# Mutations in an antibody Fv modelled against an Actinoplanes anti-sigma factor antagonist

The target is an anti-sigma factor antagonist from Actinoplanes.

Target sequence: MEVVQDRVGDEGYAADSTRITVHAMGGASVVRIIGDLDLAVADRLRTTLEPAIARCPWVIVDLGRAGAVDSVGLGVLVAARQAARRKDGDVLLAATPPFVTSVLRAARLDAVFTTFDTVPRAITFALARG

Starting Fv, with VH and VL each numbered sequentially: VH: EVQLVQSGAEVKKPGASVKVSCKASGYTSTYVLIYWVRQAPGQGLEWIGEIETTEGRKNFNEKFKSRATLTVDTSTSTAYLELSSLRSEDTAVYYCARDLLEHYWGQGTLVTVSS VL: DIQMTQSPSSLSASVGDRVTITCKASQNKYSELAWFQQKPGKAPKGLIYSATKLQSGVPSRFSGSGSGTDFTLTISSLQPEDFATYYCQQIYSTPYTFGQGTKVEIK

Predicted structure:
Amino acid sequence: MEVVQDRVGDEGYAADSTRITVHAMGGASVVRIIGDLDLAVADRLRTTLEPAIARCPWVIVDLGRAGAVDSVGLGVLVAARQAARRKDGDVLLAATPPFVTSVLRAARLDAVFTTFDTVPRAITFALARG
Amino acid sequence: EVQLVQSGAEVKKPGASVKVSCKASGYTSTYVLIYWVRQAPGQGLEWIGEIETTEGRKNFNEKFKSRATLTVDTSTSTAYLELSSLRSEDTAVYYCARDLLEHYWGQGTLVTVSS
Amino acid sequence: DIQMTQSPSSLSASVGDRVTITCKASQNKYSELAWFQQKPGKAPKGLIYSATKLQSGVPSRFSGSGSGTDFTLTISSLQPEDFATYYCQQIYSTPYTFGQGTKVEIK
Repeated sequence: MEVVQDRVGDEGYAADSTRITVHAMGGASVVRIIGDLDLAVADRLRTTLEPAIARCPWVIVDLGRAGAVDSVGLGVLVAARQAARRKDGDVLLAATPPFVTSVLRAARLDAVFTTFDTVPRAITFALARG
Repeated sequence: EVQLVQSGAEVKKPGASVKVSCKASGYTSTYVLIYWVRQAPGQGLEWIGEIETTEGRKNFNEKFKSRATLTVDTSTSTAYLELSSLRSEDTAVYYCARDLLEHYWGQGTLVTVSS
Repeated sequence: DIQMTQSPSSLSASVGDRVTITCKASQNKYSELAWFQQKPGKAPKGLIYSATKLQSGVPSRFSGSGSGTDFTLTISSLQPEDFATYYCQQIYSTPYTFGQGTKVEIK
């Protein structure tokens, strides 16, 4: 069980907290990340993605409001993709900002993930193949 | 069944603007794209741009980006294309279309630009 | 911009013929392509989405195949109502360009 109150005062850093939302739909899940994708959120992201993949192996990660992305955050996405691929699905990236695209390229992951300009494009891709 | 009903034909003078509406019915997802295509007389299809309904993200053909405005009113399920600074070469039938898996098209709106 | 080249630009065929129309993309990252039919004075009608998936209400004589940069629309047995212009559209990279069209005419 995660203890939320370990953080410095709620009002002081609430705006800096990464928010993760999930919208489950038939044949896919949309996971939206608002904020940084780093060590601080890695466990929360993992525990979000694992149940989504268990329910349906097509997961779309909306990165349109993502902040900084580091190797730990990328590692979570890679592990999730591997899990989805074992179930004949995939983890798709949508609305990827140019700076995230640069991070993916630097990490040699730009050919690993299928990316889309918008969430509906990713949904169509997933549902057509599911 | 998805149906897209567009506003009626328009006659405009050069330099004016036109706003074409596209009312959608019969679809069941909030994650759709409405895109716009035009067809000049005797010509092929030219993609203008698109808008998705959740975050309002837009993509444009650069040819139109400075003159085209795309909006969606989710309360009425109506999308709009506004094209400004009209020229005679903008005379065309303007179509809206919906894209999530299947593609459904409106009936088209003839926009005639003449003096 | 991705260019979509359809072949042929036009063809003449008889009722019952097998008709094949090809569409080649100048580049491709994934196989997201749609096929449309347009009759004179009418709006385009969706036939195939995601390269191979038949839209609801489209007769099974229509099929799509291909991946990468090379895509094919096939009509297995041409019917009188199939004389029309056919377009492909790539949905890989903006602007989402259409092919120039293939006019299928009665012989």

All structures and binding effects described here are computed predictions, not experimental findings.

Trial 1. The mutation is D to E at VH position 99, in CDR-H3, and the predicted interaction with the target benefits. Both acids form a salt bridge with target R121, but glutamate is longer by a methylene group and may reach the arginine more comfortably. Elsewhere, VH L100 gains contact with target P120 and VL Y30 gains a hydrogen bond to the backbone of target T115, while VH L101 loses contact with target A128. The variant becomes the parent sequence.

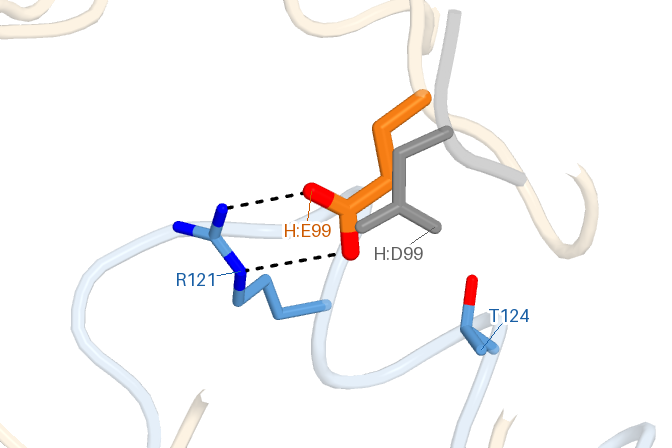
D to E at VH position 99 with target R121 and T124, showing the old side chain in gray, the new one in orange and target residues in blue. The close-ups each come from a single predicted structure, whose polar contacts are dashed; the text counts only contacts that most of the models share.

Trial 2. S to G at VL position 50, in CDR-L2, has a strongly unfavorable predicted effect on binding. The serine only grazes target T124, A128 and R129, and glycine keeps just a faint contact with A128. Hydrogen bonds are lost nearby, from the backbone of VL Y30 to target R129 and from VL K53 to the backbone of target A128. Serine may therefore help position the surrounding loops against this target helix, a role that flexible glycine could fill poorly. The parent sequence is retained.

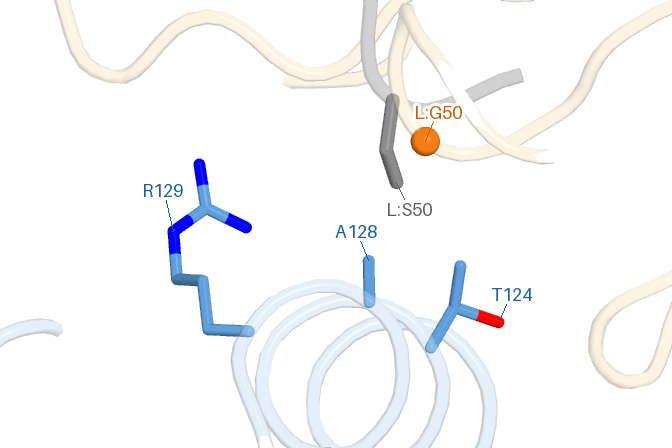
S to G at VL position 50, with target T124, A128 and R129.

Trial 3. Y to W at VH position 31, in CDR-H1, is combined with S to I at VL position 50. Against the parent sequence, the pair likely loses on binding by a wide margin. VH Y31 lies against target H23, V30, V119 and I123 and hydrogen-bonds to H23. Tryptophan gives up that bond and spreads onto target M25, R32 and P120, while VL I50 presses against target T124 and A128. Meanwhile, VL Y30 loses its contact with target T114 and its hydrogen bonds to T115 and R129. The added bulk may displace the Fv, but neither mutation can be singled out, and neither is kept.

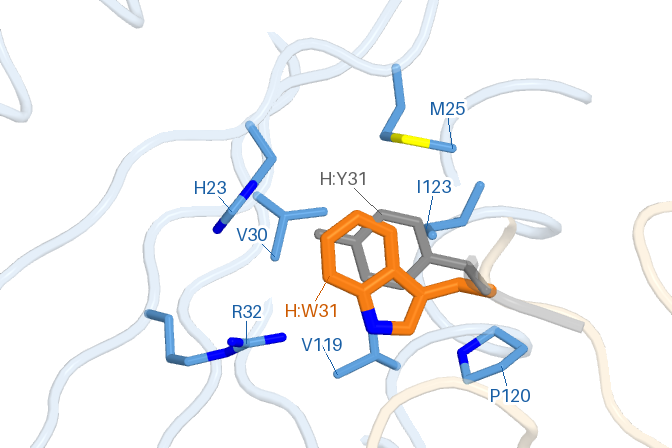
Y to W at VH position 31, with target H23, M25, V30, R32, V119, P120 and I123.

Trial 4. With R to S at VH position 57, in CDR-H2, the modelled interaction suffers. The arginine forms a salt bridge with target D62 and rests against target A95, although it also lies near the like charge of target R32. Serine makes no lasting contact, and VH Y31 loses its hydrogen bond to target H23. The pairing with D62 appears to be worth more than relief from the nearby repulsion, and the parent sequence keeps R57.

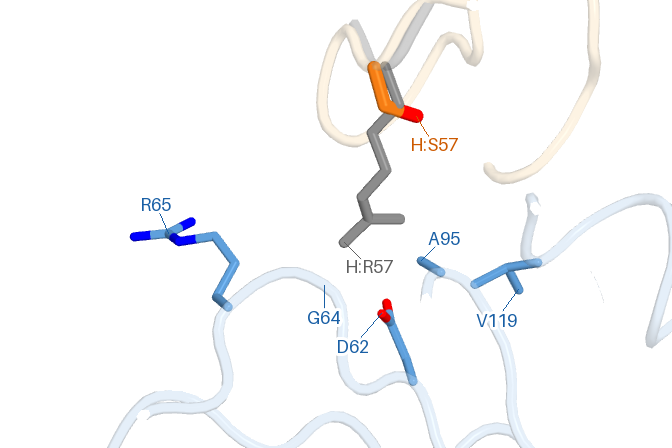
R to S at VH position 57, with target D62, G64, R65, A95 and V119.

Trial 5. Y to V at VH position 31 is predicted to be roughly neutral for binding. Valine gives up the hydrogen bond to target H23 and the ring's contacts with H23, V30, V119 and I123, and touches target P120 instead. The contacts do not explain why this costs so little, but the result suggests that neither the ring nor its hydroxyl is essential. The parent sequence is unchanged.

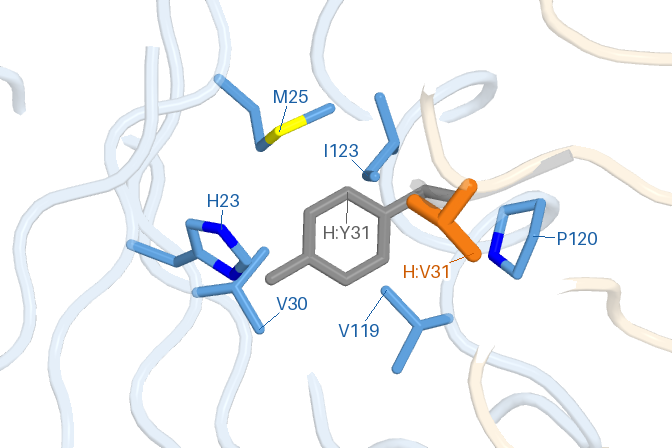
Y to V at VH position 31, with target H23, M25, V30, V119, P120 and I123.

Trial 6. E to L at VH position 55, in CDR-H2, is combined with K to V at VL position 29, in CDR-L1. This variant likely falls far behind the parent sequence on binding. VH E55 forms salt bridges with target R32 and R65, whereas leucine merely leans on R65. VL K29 only brushes target D110 and A111, and valine makes no steady contact. VH Y31 shifts its hydrogen bond from target H23 to R32, and VL Y30 loses its hold on target T114 and T115. Removing an acid from between arginines is a plausible cause, although the paired mutations leave this unproven. Both are discarded.

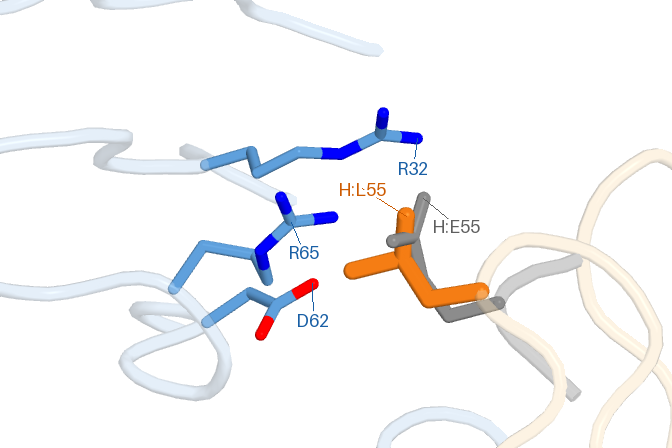
E to L at VH position 55, with target R32, D62 and R65.

Trial 7. With Y to R at VL position 96, in CDR-L3, the predicted interaction benefits. The tyrosine's hydrogen bond to target D117 is replaced by a salt bridge, and contact with target R121 is preserved. The new arginine puts a positive charge near R121, but the pairing with D117 apparently outweighs this, perhaps because VH E50 and E99 already offset the charge on R121. VL Y30 loses its hydrogen bonds to target T115 and R129, so those bonds alone are unlikely to account for the earlier setbacks. This variant, carrying VH E99 and VL R96, becomes the parent sequence.

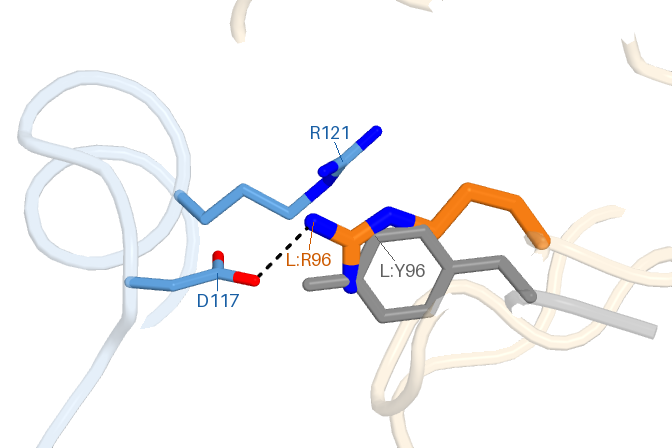
Y to R at VL position 96, with target D117 and R121.

Trial 8. The computed effect of T to W at VH position 54, in CDR-H2, is about neutral. Threonine scarcely reaches target R32, while tryptophan lies against it, as aromatic rings often do with arginine. However, VH E55 loses its close packing with R32, so one contact may simply substitute for another. The mutation is not carried forward.

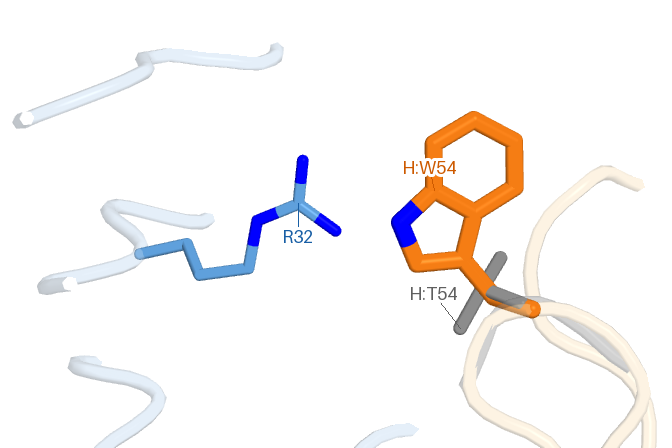
T to W at VH position 54, with target R32.

Trial 9. S to G at VH position 29, in CDR-H1, is combined with L to V at VH position 100, in CDR-H3. The pair likely ties with the parent sequence on binding. Glycine loses the serine's hydrogen bond to target E2, valine keeps the leucine's contacts with target P120 and I123, and VL Y92 gains contact with target F116. A smaller aliphatic side chain seems adequate for this nonpolar patch, though opposing effects could be cancelling. The parent sequence stands.

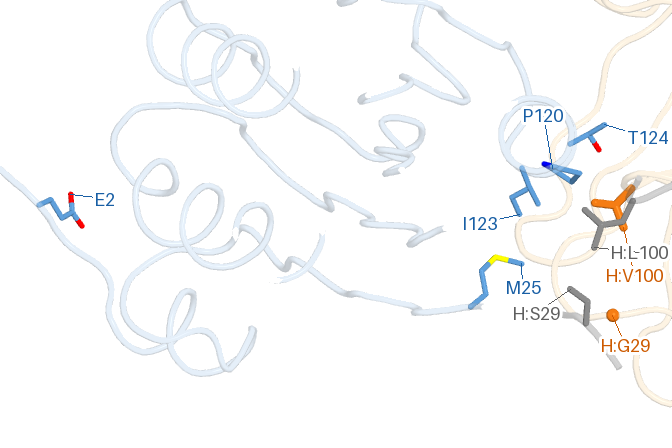
L to V at VH position 100 and S to G at VH position 29, with target E2, M25, P120, I123 and T124.

Trial 10. With E to Y at VH position 55, the predicted interaction suffers severely. Tyrosine hydrogen-bonds to target R32 and D62 and also covers G64, R65 and A95, but the glutamate's salt bridges with R32 and R65 are gone. VH R57 loses its salt bridge with target D62 and bonds to the backbone of target D117 instead. VH N59 also bonds to D117, and VH E52 gains contact with target T118. Together with trial 6, this suggests that the site needs a negative charge, which broader contact cannot replace. The parent sequence keeps E55.

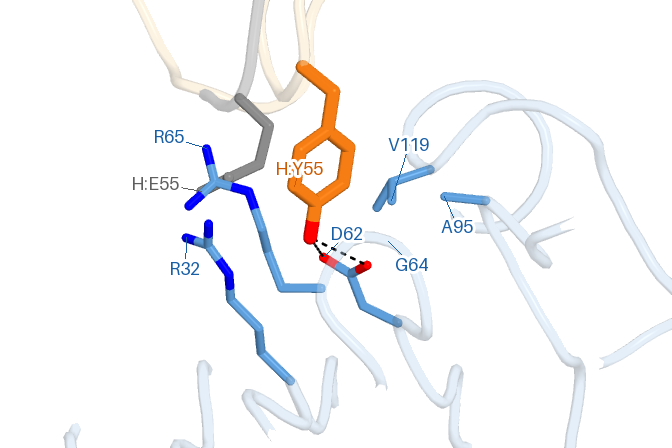
E to Y at VH position 55, with target R32, D62, G64, R65, A95 and V119.

Trial 11. S to H at VH position 29 and L to D at VH position 33, both in CDR-H1, are together predicted to be about neutral for binding. Histidine loses the hydrogen bond to target E2. VH L33 sits against target T118, P120 and R121; aspartate stays against T118 and P120, hydrogen-bonds to T118 and forms a salt bridge with R121. VH E52 also gains a hydrogen bond to the backbone of target V119. The cost of burying another acid, or the lost bond to E2, may offset these gains. Neither mutation is kept.

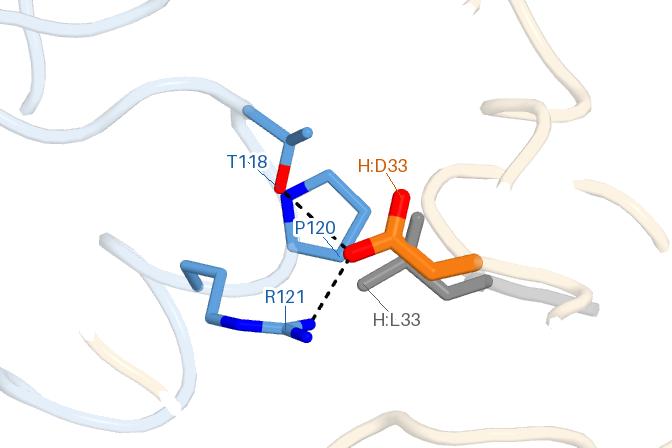
L to D at VH position 33, with target T118, P120 and R121.

Trial 12. T to K at VH position 30, in CDR-H1, likely ties with the parent sequence on binding. Threonine hydrogen-bonds to target E2 through its side chain and backbone. Lysine rests against target H23 instead and forms no salt bridge with E2. As in trials 9 and 11, bonds to E2 appear dispensable, possibly because water competes for them near the target's N terminus. The parent sequence is retained.

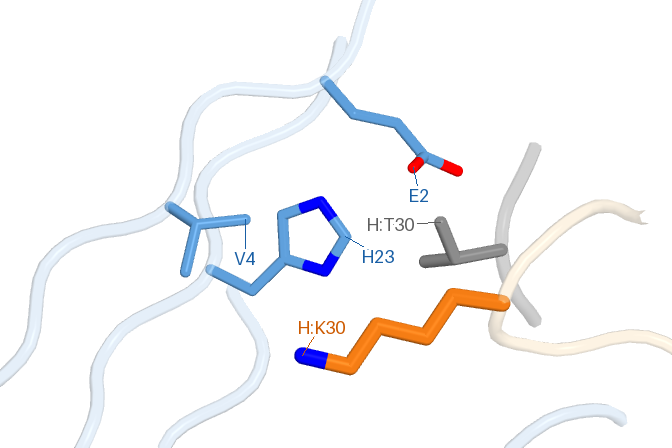
T to K at VH position 30, with target E2, V4 and H23.

Trial 13. With T to S at VH position 28, in CDR-H1, the modelled interaction is essentially unaffected. Neither residue holds a contact with the target, so removing a methyl group has little to disturb. VL Y92 gains contact with target F116 without evident benefit. The mutation is not adopted.

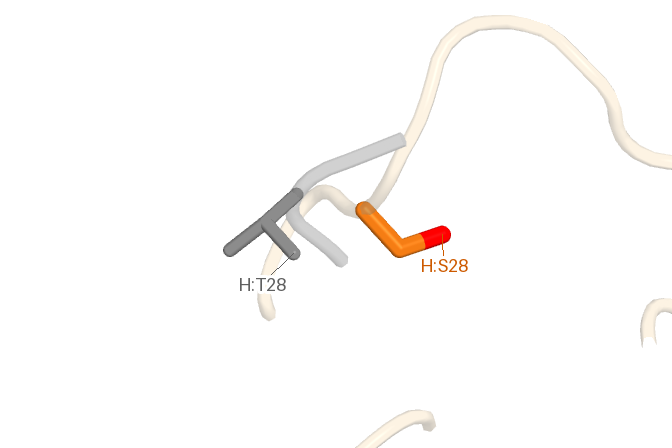
T to S at VH position 28, with no target residue close enough to be drawn.

Trial 14. Y to F at VH position 31 is combined with E to Q at VL position 32, in CDR-L1, and the predicted effect on binding is favorable. VH Y31 no longer hydrogen-bonds to target H23 in the parent sequence, and phenylalanine keeps its contacts with H23, V30, V119 and I123. VL E32 touches target F125 and forms a salt bridge with R129; glutamine gives these up and lies against target F116. VL Y30 gains contact with target F116 and F125, and VH E52 with target T118. Shedding an unpaired hydroxyl or a charge beside aromatic residues could each help, but their contributions are not separated. Both mutations are kept.

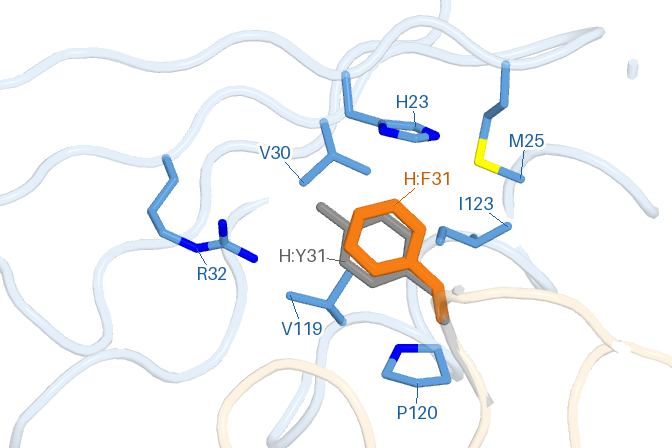
Y to F at VH position 31, with target H23, M25, V30, R32, V119, P120 and I123.

The variant from trial 14 is the best design overall. It carries Y to F at position 31 and D to E at position 99 in VH, and E to Q at position 32 and Y to R at position 96 in VL. Its interface is modelled with confidence, and it is predicted to bind far better than the starting Fv.

Final Fv: VH: EVQLVQSGAEVKKPGASVKVSCKASGYTSTFVLIYWVRQAPGQGLEWIGEIETTEGRKNFNEKFKSRATLTVDTSTSTAYLELSSLRSEDTAVYYCARELLEHYWGQGTLVTVSS VL: DIQMTQSPSSLSASVGDRVTITCKASQNKYSQLAWFQQKPGKAPKGLIYSATKLQSGVPSRFSGSGSGTDFTLTISSLQPEDFATYYCQQIYSTPRTFGQGTKVEIK

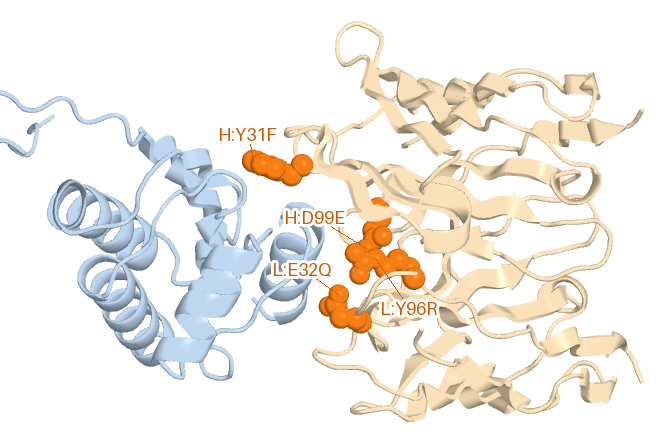
The final complex, with the target in pale blue, the Fv in pale orange and the side chains that differ from the start as orange spheres.

The predictions favor a binder that matches the target's charges. Target R121 is met by VH E50 and E99, with glutamate preferred to aspartate at position 99. Target R32 and R65 call for an acid at VH position 55, while target D62 and D117 are well served by arginines at VH position 57 and VL position 96.

Around these pairs, the predictions favor nonpolar side chains of moderate size. VH F31 covers target H23, V30, V119 and I123, although valine is tolerated at that position. VH L100 and L101 follow the helix from target P120 to L127, and VL Y30 and neutral Q32 meet the surface around target F116. VH positions 28 to 30 and 54 appear permissive. The changes to avoid are removing the charge at VH position 55 or 57, replacing VL S50 with glycine, and enlarging VH position 31 and VL position 50 together. A larger contact surface does not by itself improve predicted binding to this target.